The starting design is a 64-residue minibinder that lays two helices against a MerR HTH family regulatory protein from Flavobacteriaceae.

Target: MATPTFISITDLCEGYKIEREYVLSLKEFGLINLMEQSQEPQLDSNELRKLEKILNFHQELNINFEGIEVILQLLEKVERLNSDVNILRRKLCLFEDSDIVE

Starting design: SPEEEYDKALQEGLEKFVKAVEMLIEEEEEEGNEDMAEGLKEELIELKEYLEAVIERRKARANQ

Backbone model:
Amino acid sequence: MATPTFISITDLCEGYKIEREYVLSLKEFGLINLMEQSQEPQLDSNELRKLEKILNFHQELNINFEGIEVILQLLEKVERLNSDVNILRRKLCLFEDSDIVE
Amino acid sequence: SPEEEYDKALQEGLEKFVKAVEMLIEEEEEEGNEDMAEGLKEELIELKEYLEAVIERRKARANQ
């Protein structure tokens, strides 16, 4: 099935070798969203890359949750700025005659 | 002093932040997302300037 896949907190803990309490603390802080769709909390598989970044920052670089939140906000800022630039580039291209010469 | 302890903690945090952004840049380059990598590099320049300012502030305080 190609529809959204959800991964239970049990499977996350087994797959990443992390404690249930740790995953719940990420949710409580607001770094990830866990859905209450069934018998236990689940993570949208589309957020797995975000979880992996959070784990690397916390476990490998020893950056606390507050610092991780700031880094993720920086990433979001860059994404927005790139989107704005691309929109402007497309508008400028539409105002200029396309070069017909090959 | 409280000012120096604050700046020491700030410098340590900024150094970790720089490493995190460098890691993100490498990941975006590996995925071929050159616009994202370039945007992050621009932010990294500003971050490193701030880090250098904190380092210079601590150095100046130590010379008093």

On the binder's first helix, Phe17, Ala20, Met23 and Leu24 meet a largely hydrophobic target surface that includes Phe57, Ile71 and Leu74. Lys16 reaches the target loop at Asn62, while Glu27 and Glu31 pair with the target's Lys53 and Arg49. The second helix sets Met36, Leu40 and Glu43 along the target helix running from Leu74 to Asn82. All structures and outcomes described here are computed predictions of the binding interface, not measurements.

## Trial 1: position 40

L40V is predicted to bind worse than the starting design. Leu40, on the second helix, rests against target Leu75 and Val78, but the variant cannot be placed reliably. Valine is shorter and less suited to a helix, so it may fill this hydrophobic site poorly.

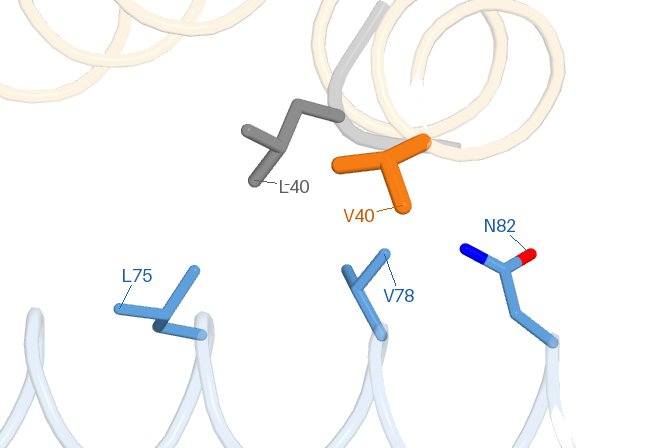
L40V laid onto the earlier pose near target Leu75, Val78 and Asn82, with the old side chain gray, the new one orange and target residues blue. Each close-up shows one of several predicted models, with close polar atoms joined by dashes; some don't hold up in repeat predictions, and the text doesn't count them.

## Trial 2: position 16

With K16P, predicted affinity decreases. Lys16 donates a hydrogen bond to the backbone of target Asn62 and lies against Asn62 and Ile63; the variant's pose is uncertain. Proline cannot donate that bond and may also distort the first helix.

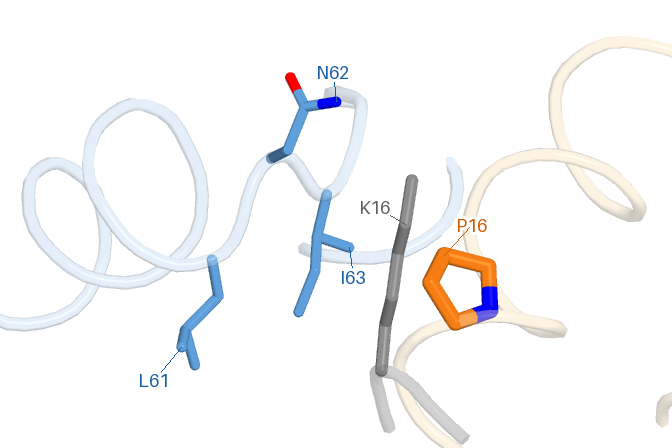
K16P beside target Leu61, Asn62 and Ile63.

## Trial 3: position 17

F17I outperforms the starting design in silico and becomes the current lead. Phe17 touches target Val70, Ile71 and Leu74, whereas isoleucine keeps only Ile71. Elsewhere, binder Leu24 gains target Leu75, Glu43 settles against target Lys77, and Met23 moves from target Asn56 and Phe57 to Leu61. The smaller side chain may let the helices seat more comfortably.

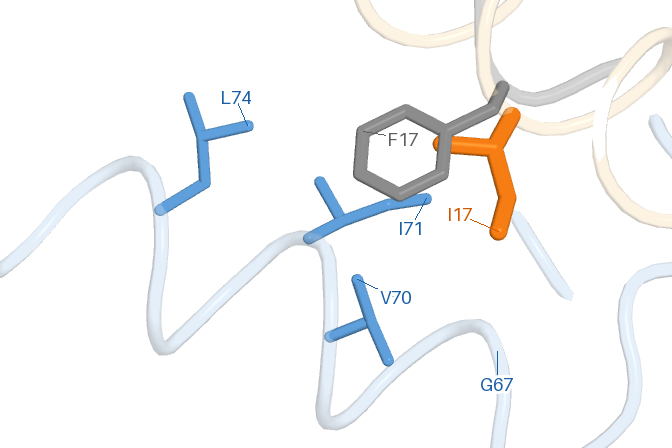
F17I with target Gly67, Val70, Ile71 and Leu74.

## Trial 4: position 20

A20N is predicted to bind far worse than the current lead. The methyl group of Ala20 sits against target Phe57, and no dependable pose emerges with asparagine. A larger, polar group probably fits badly into this close hydrophobic contact.

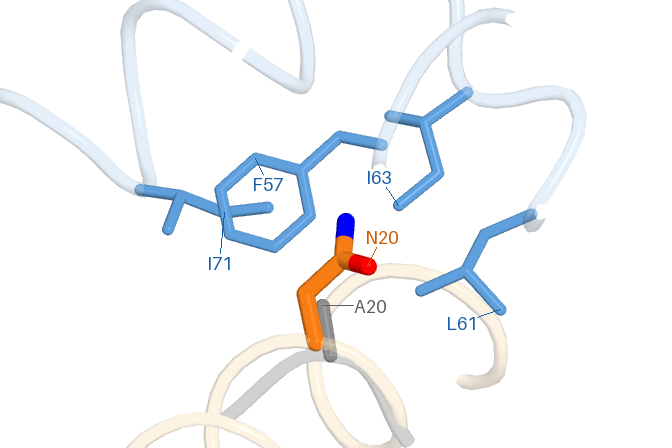
A20N overlaid on the earlier pose, with target Phe57, Leu61, Ile63 and Ile71.

## Trial 5: position 39

G39A underperforms in silico. Gly39, on the second helix, only grazes target Val78, and the alanine variant has no well-defined placement. Although alanine usually stabilizes a helix, its methyl group may crowd the target here.

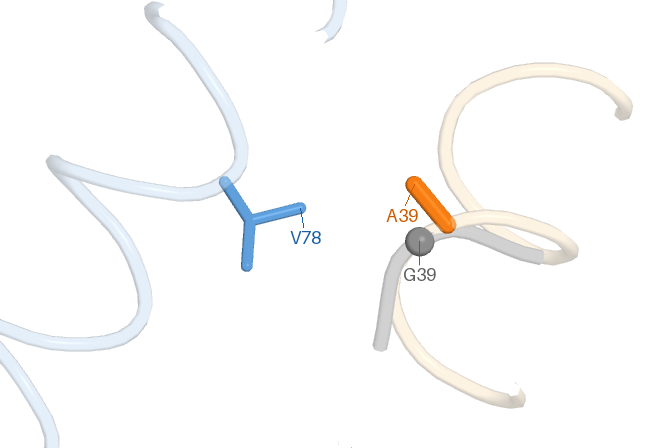
G39A next to target Val78.

## Trial 6: position 43

Predicted affinity decreases sharply with E43L. Glu43 lies along target Leu74 and Lys77 and forms a salt bridge with the lysine. The variant's binding mode is unresolved, but leucine can offer only the nonpolar part of this interaction, which suggests that the charge matters.

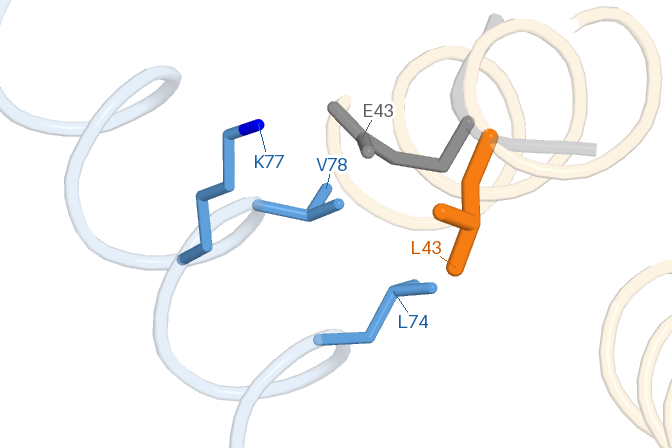
E43L superimposed on the earlier pose, with target Leu74, Lys77 and Val78.

## Trial 7: positions 36 and 40

M36E/L40I is predicted to bind much worse. Met36 covers target Val78 and Glu79, and Leu40 covers Leu75 and Val78; the variant yields no trustworthy pose. Glutamate could repel Glu79, and isoleucine shares the β-branching of the unfavorable valine, but the effects cannot be separated.

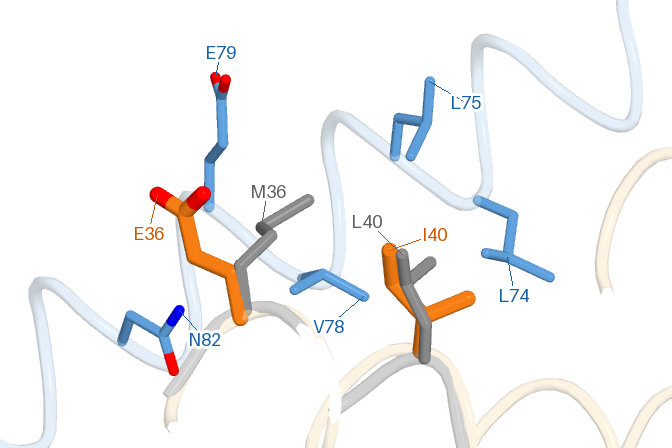
M36E/L40I with target Leu74, Leu75, Val78, Glu79 and Asn82.

## Trial 8: position 16

K16A underperforms by a wide margin in silico. In the current lead, Lys16 bonds to the backbone of target Asn62 and touches Ile63, while the variant's position remains unclear. Because alanine suits a helix, the missing link to the loop is a likelier cause than helix distortion.

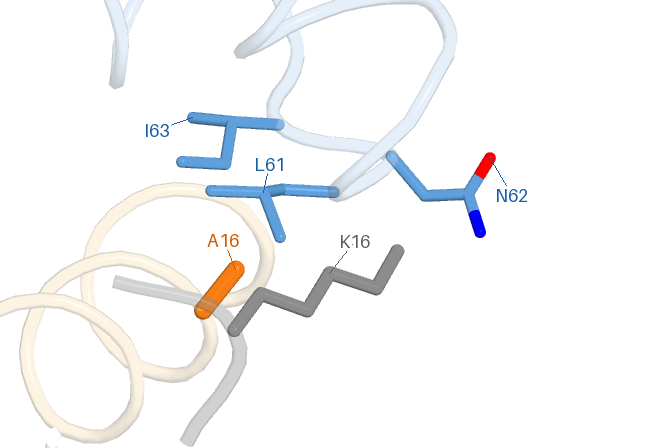
K16A near target Leu61, Asn62 and Ile63.

## Trial 9: position 19

K19L leaves predicted affinity essentially unchanged and is not kept. Lys19 leans on target Leu61, whereas leucine makes no persistent contact with the target. This first-helix contact appears to contribute little.

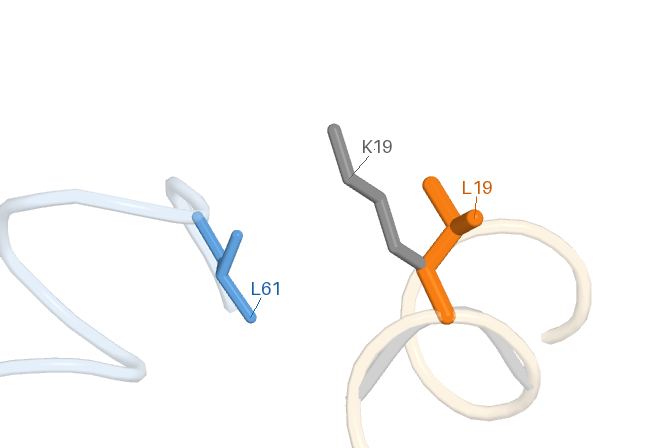
K19L beside target Leu61.

## Trial 10: position 20

With A20V, predicted affinity decreases steeply. The contact between Ala20 and target Phe57 again gives way to an uncertain pose. Since nonpolar valine fares poorly, as polar asparagine does, size is the more plausible constraint.

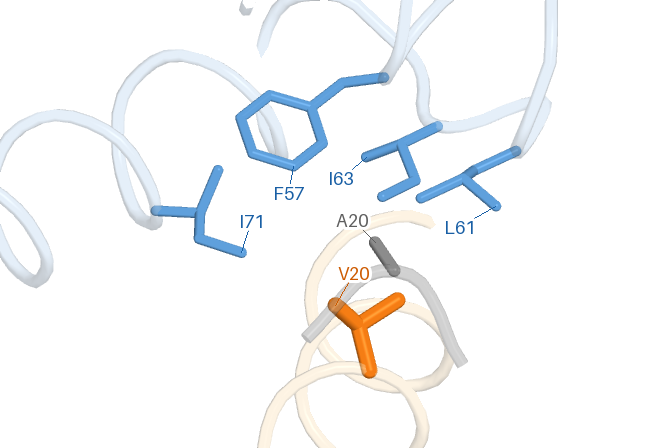
A20V with target Phe57, Leu61, Ile63 and Ile71.

## Trial 11: position 23

M23Q is predicted to bind better and becomes the current lead. Methionine's contact with target Leu61 is exchanged for a hydrogen bond from glutamine to target Asn56, and binder Lys16 regains its packing against target Asn62. An amide of similar length seems better matched to this polar edge of the hydrophobic patch.

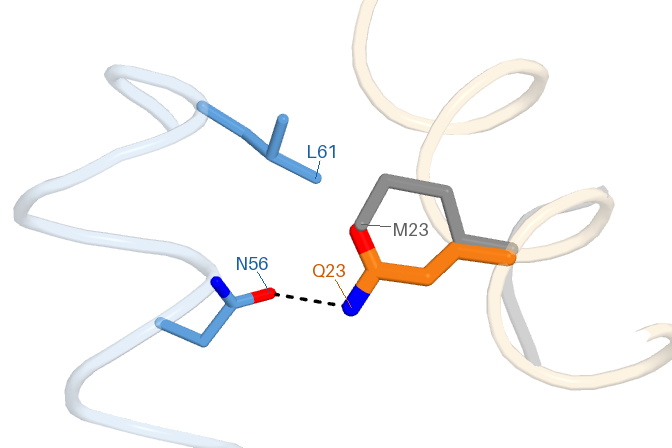
M23Q with target Asn56 and Leu61.

## Trial 12: positions 19 and 24

K19M/L24F underperforms heavily in silico. Lys19 touches target Leu61, and Leu24 nestles among target Lys53, Phe57 and Leu75; the variant cannot be positioned with confidence. Given the earlier tolerance at position 19, crowding by the phenylalanine ring is the likelier cause, although L24F is not tested alone.

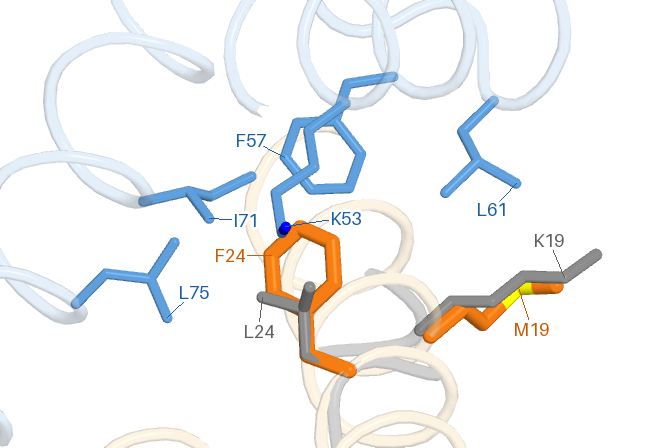
K19M/L24F laid over the earlier pose, with target Lys53, Phe57, Leu61, Ile71 and Leu75.

## Trial 13: positions 13 and 16

With G13Q/K16N, predicted affinity increases greatly, and the variant becomes the current lead. Gly13 has no lasting target contact, but Gln13 hydrogen-bonds to the backbone of target Asn62 and Asn64 and to the Asn64 side chain, while resting on Ile63 and Asn64. Asn16 bonds to the backbone of target Leu61 instead of Asn62 and lies against Leu61 and Ile63. Binder Ile17 gains target Ile63, Met36 gains target Leu75, and Leu40 loses target Val78.

Amides can both donate and accept hydrogen bonds, which plausibly suits a loop with exposed backbone groups. The gain belongs to the pair, since neither substitution is made alone.

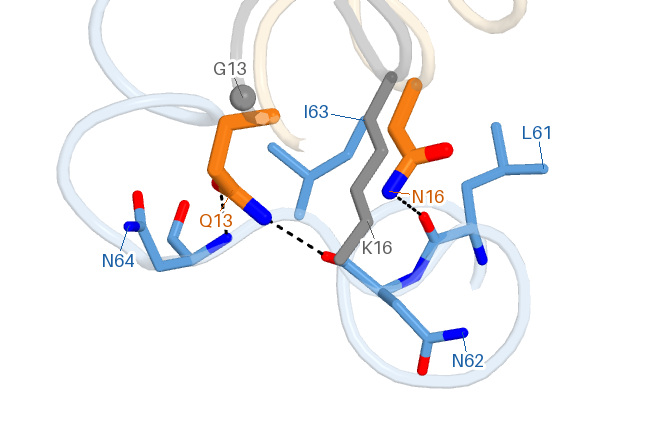
G13Q/K16N with target Leu61, Asn62, Ile63 and Asn64.

## Trial 14: position 13

Q13E is predicted to bind far worse. Glutamine's bonds to target Asn62 and Asn64 give way to a hydrogen bond with the backbone of Gly67. Binder Ile17 loses target Ile63, although Leu40 recovers target Val78. Glutamate has nearly the same shape but is charged and cannot donate hydrogen bonds, implying that the loop needs the amide.

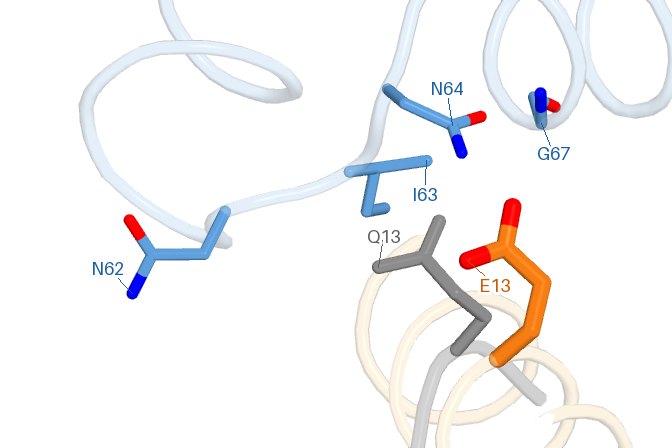
Q13E with target Asn62, Ile63, Asn64 and Gly67.

## Trial 15: positions 13 and 46

Q13L/E46T falls far behind in silico. Leu13 merely brushes target Asn64 and Gly67, without glutamine's hydrogen bonds. Binder Asn16 also loses its bond to target Leu61, and Ile17 leaves target Ile63. On the second helix, Thr46 gives up a marginal contact of Glu46 with target Lys77. The disrupted loop network is the likelier explanation, though threonine may contribute.

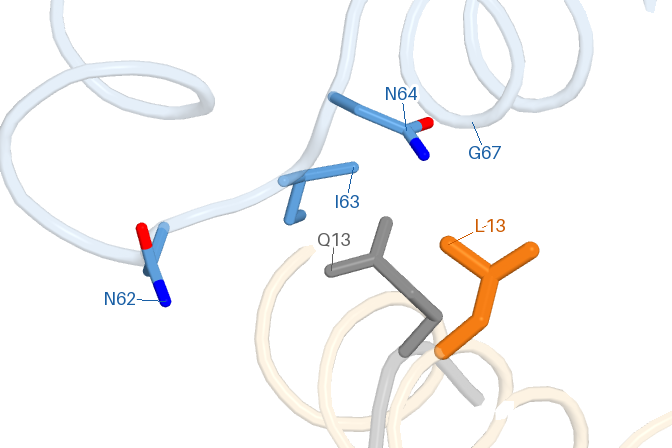
Q13L near target Asn62, Ile63, Asn64 and Gly67.

## Trial 16: position 36

M36R lowers predicted affinity. Met36 spans target Leu75, Val78 and Glu79, whereas arginine keeps only Glu79, with which it forms a salt bridge. Binder Leu40 regains target Val78, but the backbone bond from Asp35 to target Asn82 disappears. The new charge pair apparently does not repay these losses.

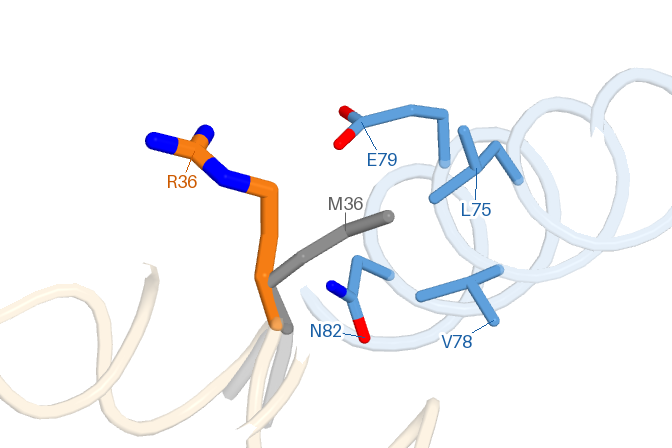
M36R with target Leu75, Val78, Glu79 and Asn82.

## Trial 17: positions 35 and 43

D35L/E43Y is predicted to bind much worse. The backbone bond of Asp35 to target Asn82 is lost, and leucine only skims Asn82 and Asn86. Tyr43 retains target Leu74 but loses the packing and salt bridge of Glu43 with Lys77. Binder Gln13 and Leu47 also part from target Ile63 and Leu74, respectively. The result agrees with a need for charge at position 43, but either substitution could be responsible.

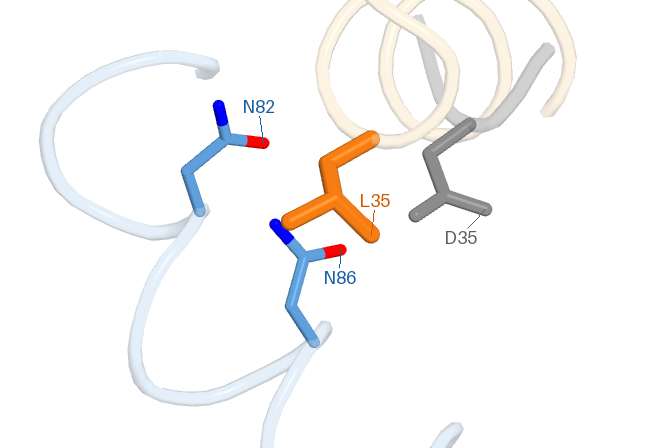
D35L beside target Asn82 and Asn86.

## Trial 18: position 40

L40D underperforms severely in silico. Leu40 sits against target Leu75 in the current lead, and no reliable complex is predicted with aspartate. A short, charged side chain would be costly to bury here, and, like valine, it lacks leucine's reach.

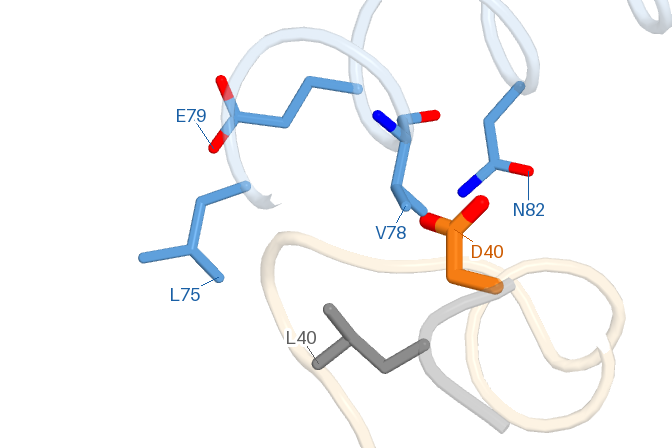
L40D placed on the earlier pose, with target Leu75, Val78, Glu79 and Asn82.

## Trial 19: position 31

E31M is predicted to bind about as well as the current lead and is not adopted. The salt bridge from Glu31 to target Arg49 vanishes, and methionine finds no stable partner. This pair, at the end of the first helix, may be too exposed to water to matter much.

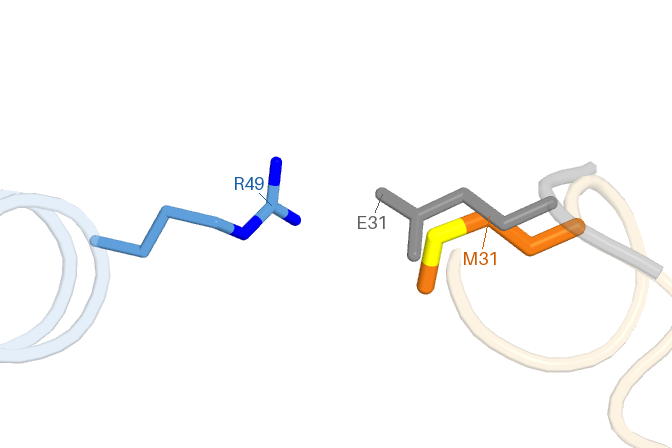
E31M near target Arg49.

## The resulting design

The best design overall carries G13Q/K16N/F17I/M23Q. It is predicted to bind far better than the starting design, and its interface is modelled with confidence.

Final design: SPEEEYDKALQEQLENIVKAVEQLIEEEEEEGNEDMAEGLKEELIELKEYLEAVIERRKARANQ

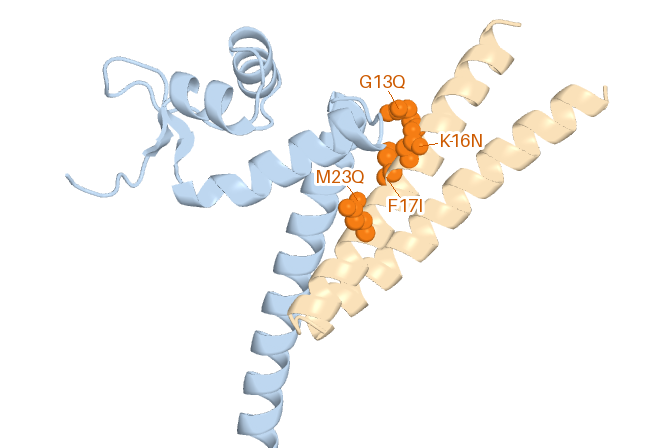
The whole final complex, with the target pale blue, the binder pale orange and side chains that differ from the start as orange spheres.

## What the target asks of a binder

The predictions favor polar anchors around a closely fitted hydrophobic core. The target's Leu61–Asn64 stretch is best served by the amides of binder Gln13 and Asn16, and its Asn56 by Gln23. Glutamate at 13 is disfavored, as probably is leucine, and so are alanine and proline at 16, which cannot hydrogen-bond through their side chains.

In the core, the predictions prefer isoleucine to phenylalanine at binder position 17, against target Ile71, and alanine at 20, against Phe57. Leu24, Met36 and Leu40 gather around target Leu75, and Glu43 supplies a negative charge for target Lys77. Binder positions 19 and 31 appear more forgiving. The changes to avoid are added bulk at 20, 39 and probably 24, shorter or charged side chains at 40, charge at 36, and a hydrophobic replacement at 43.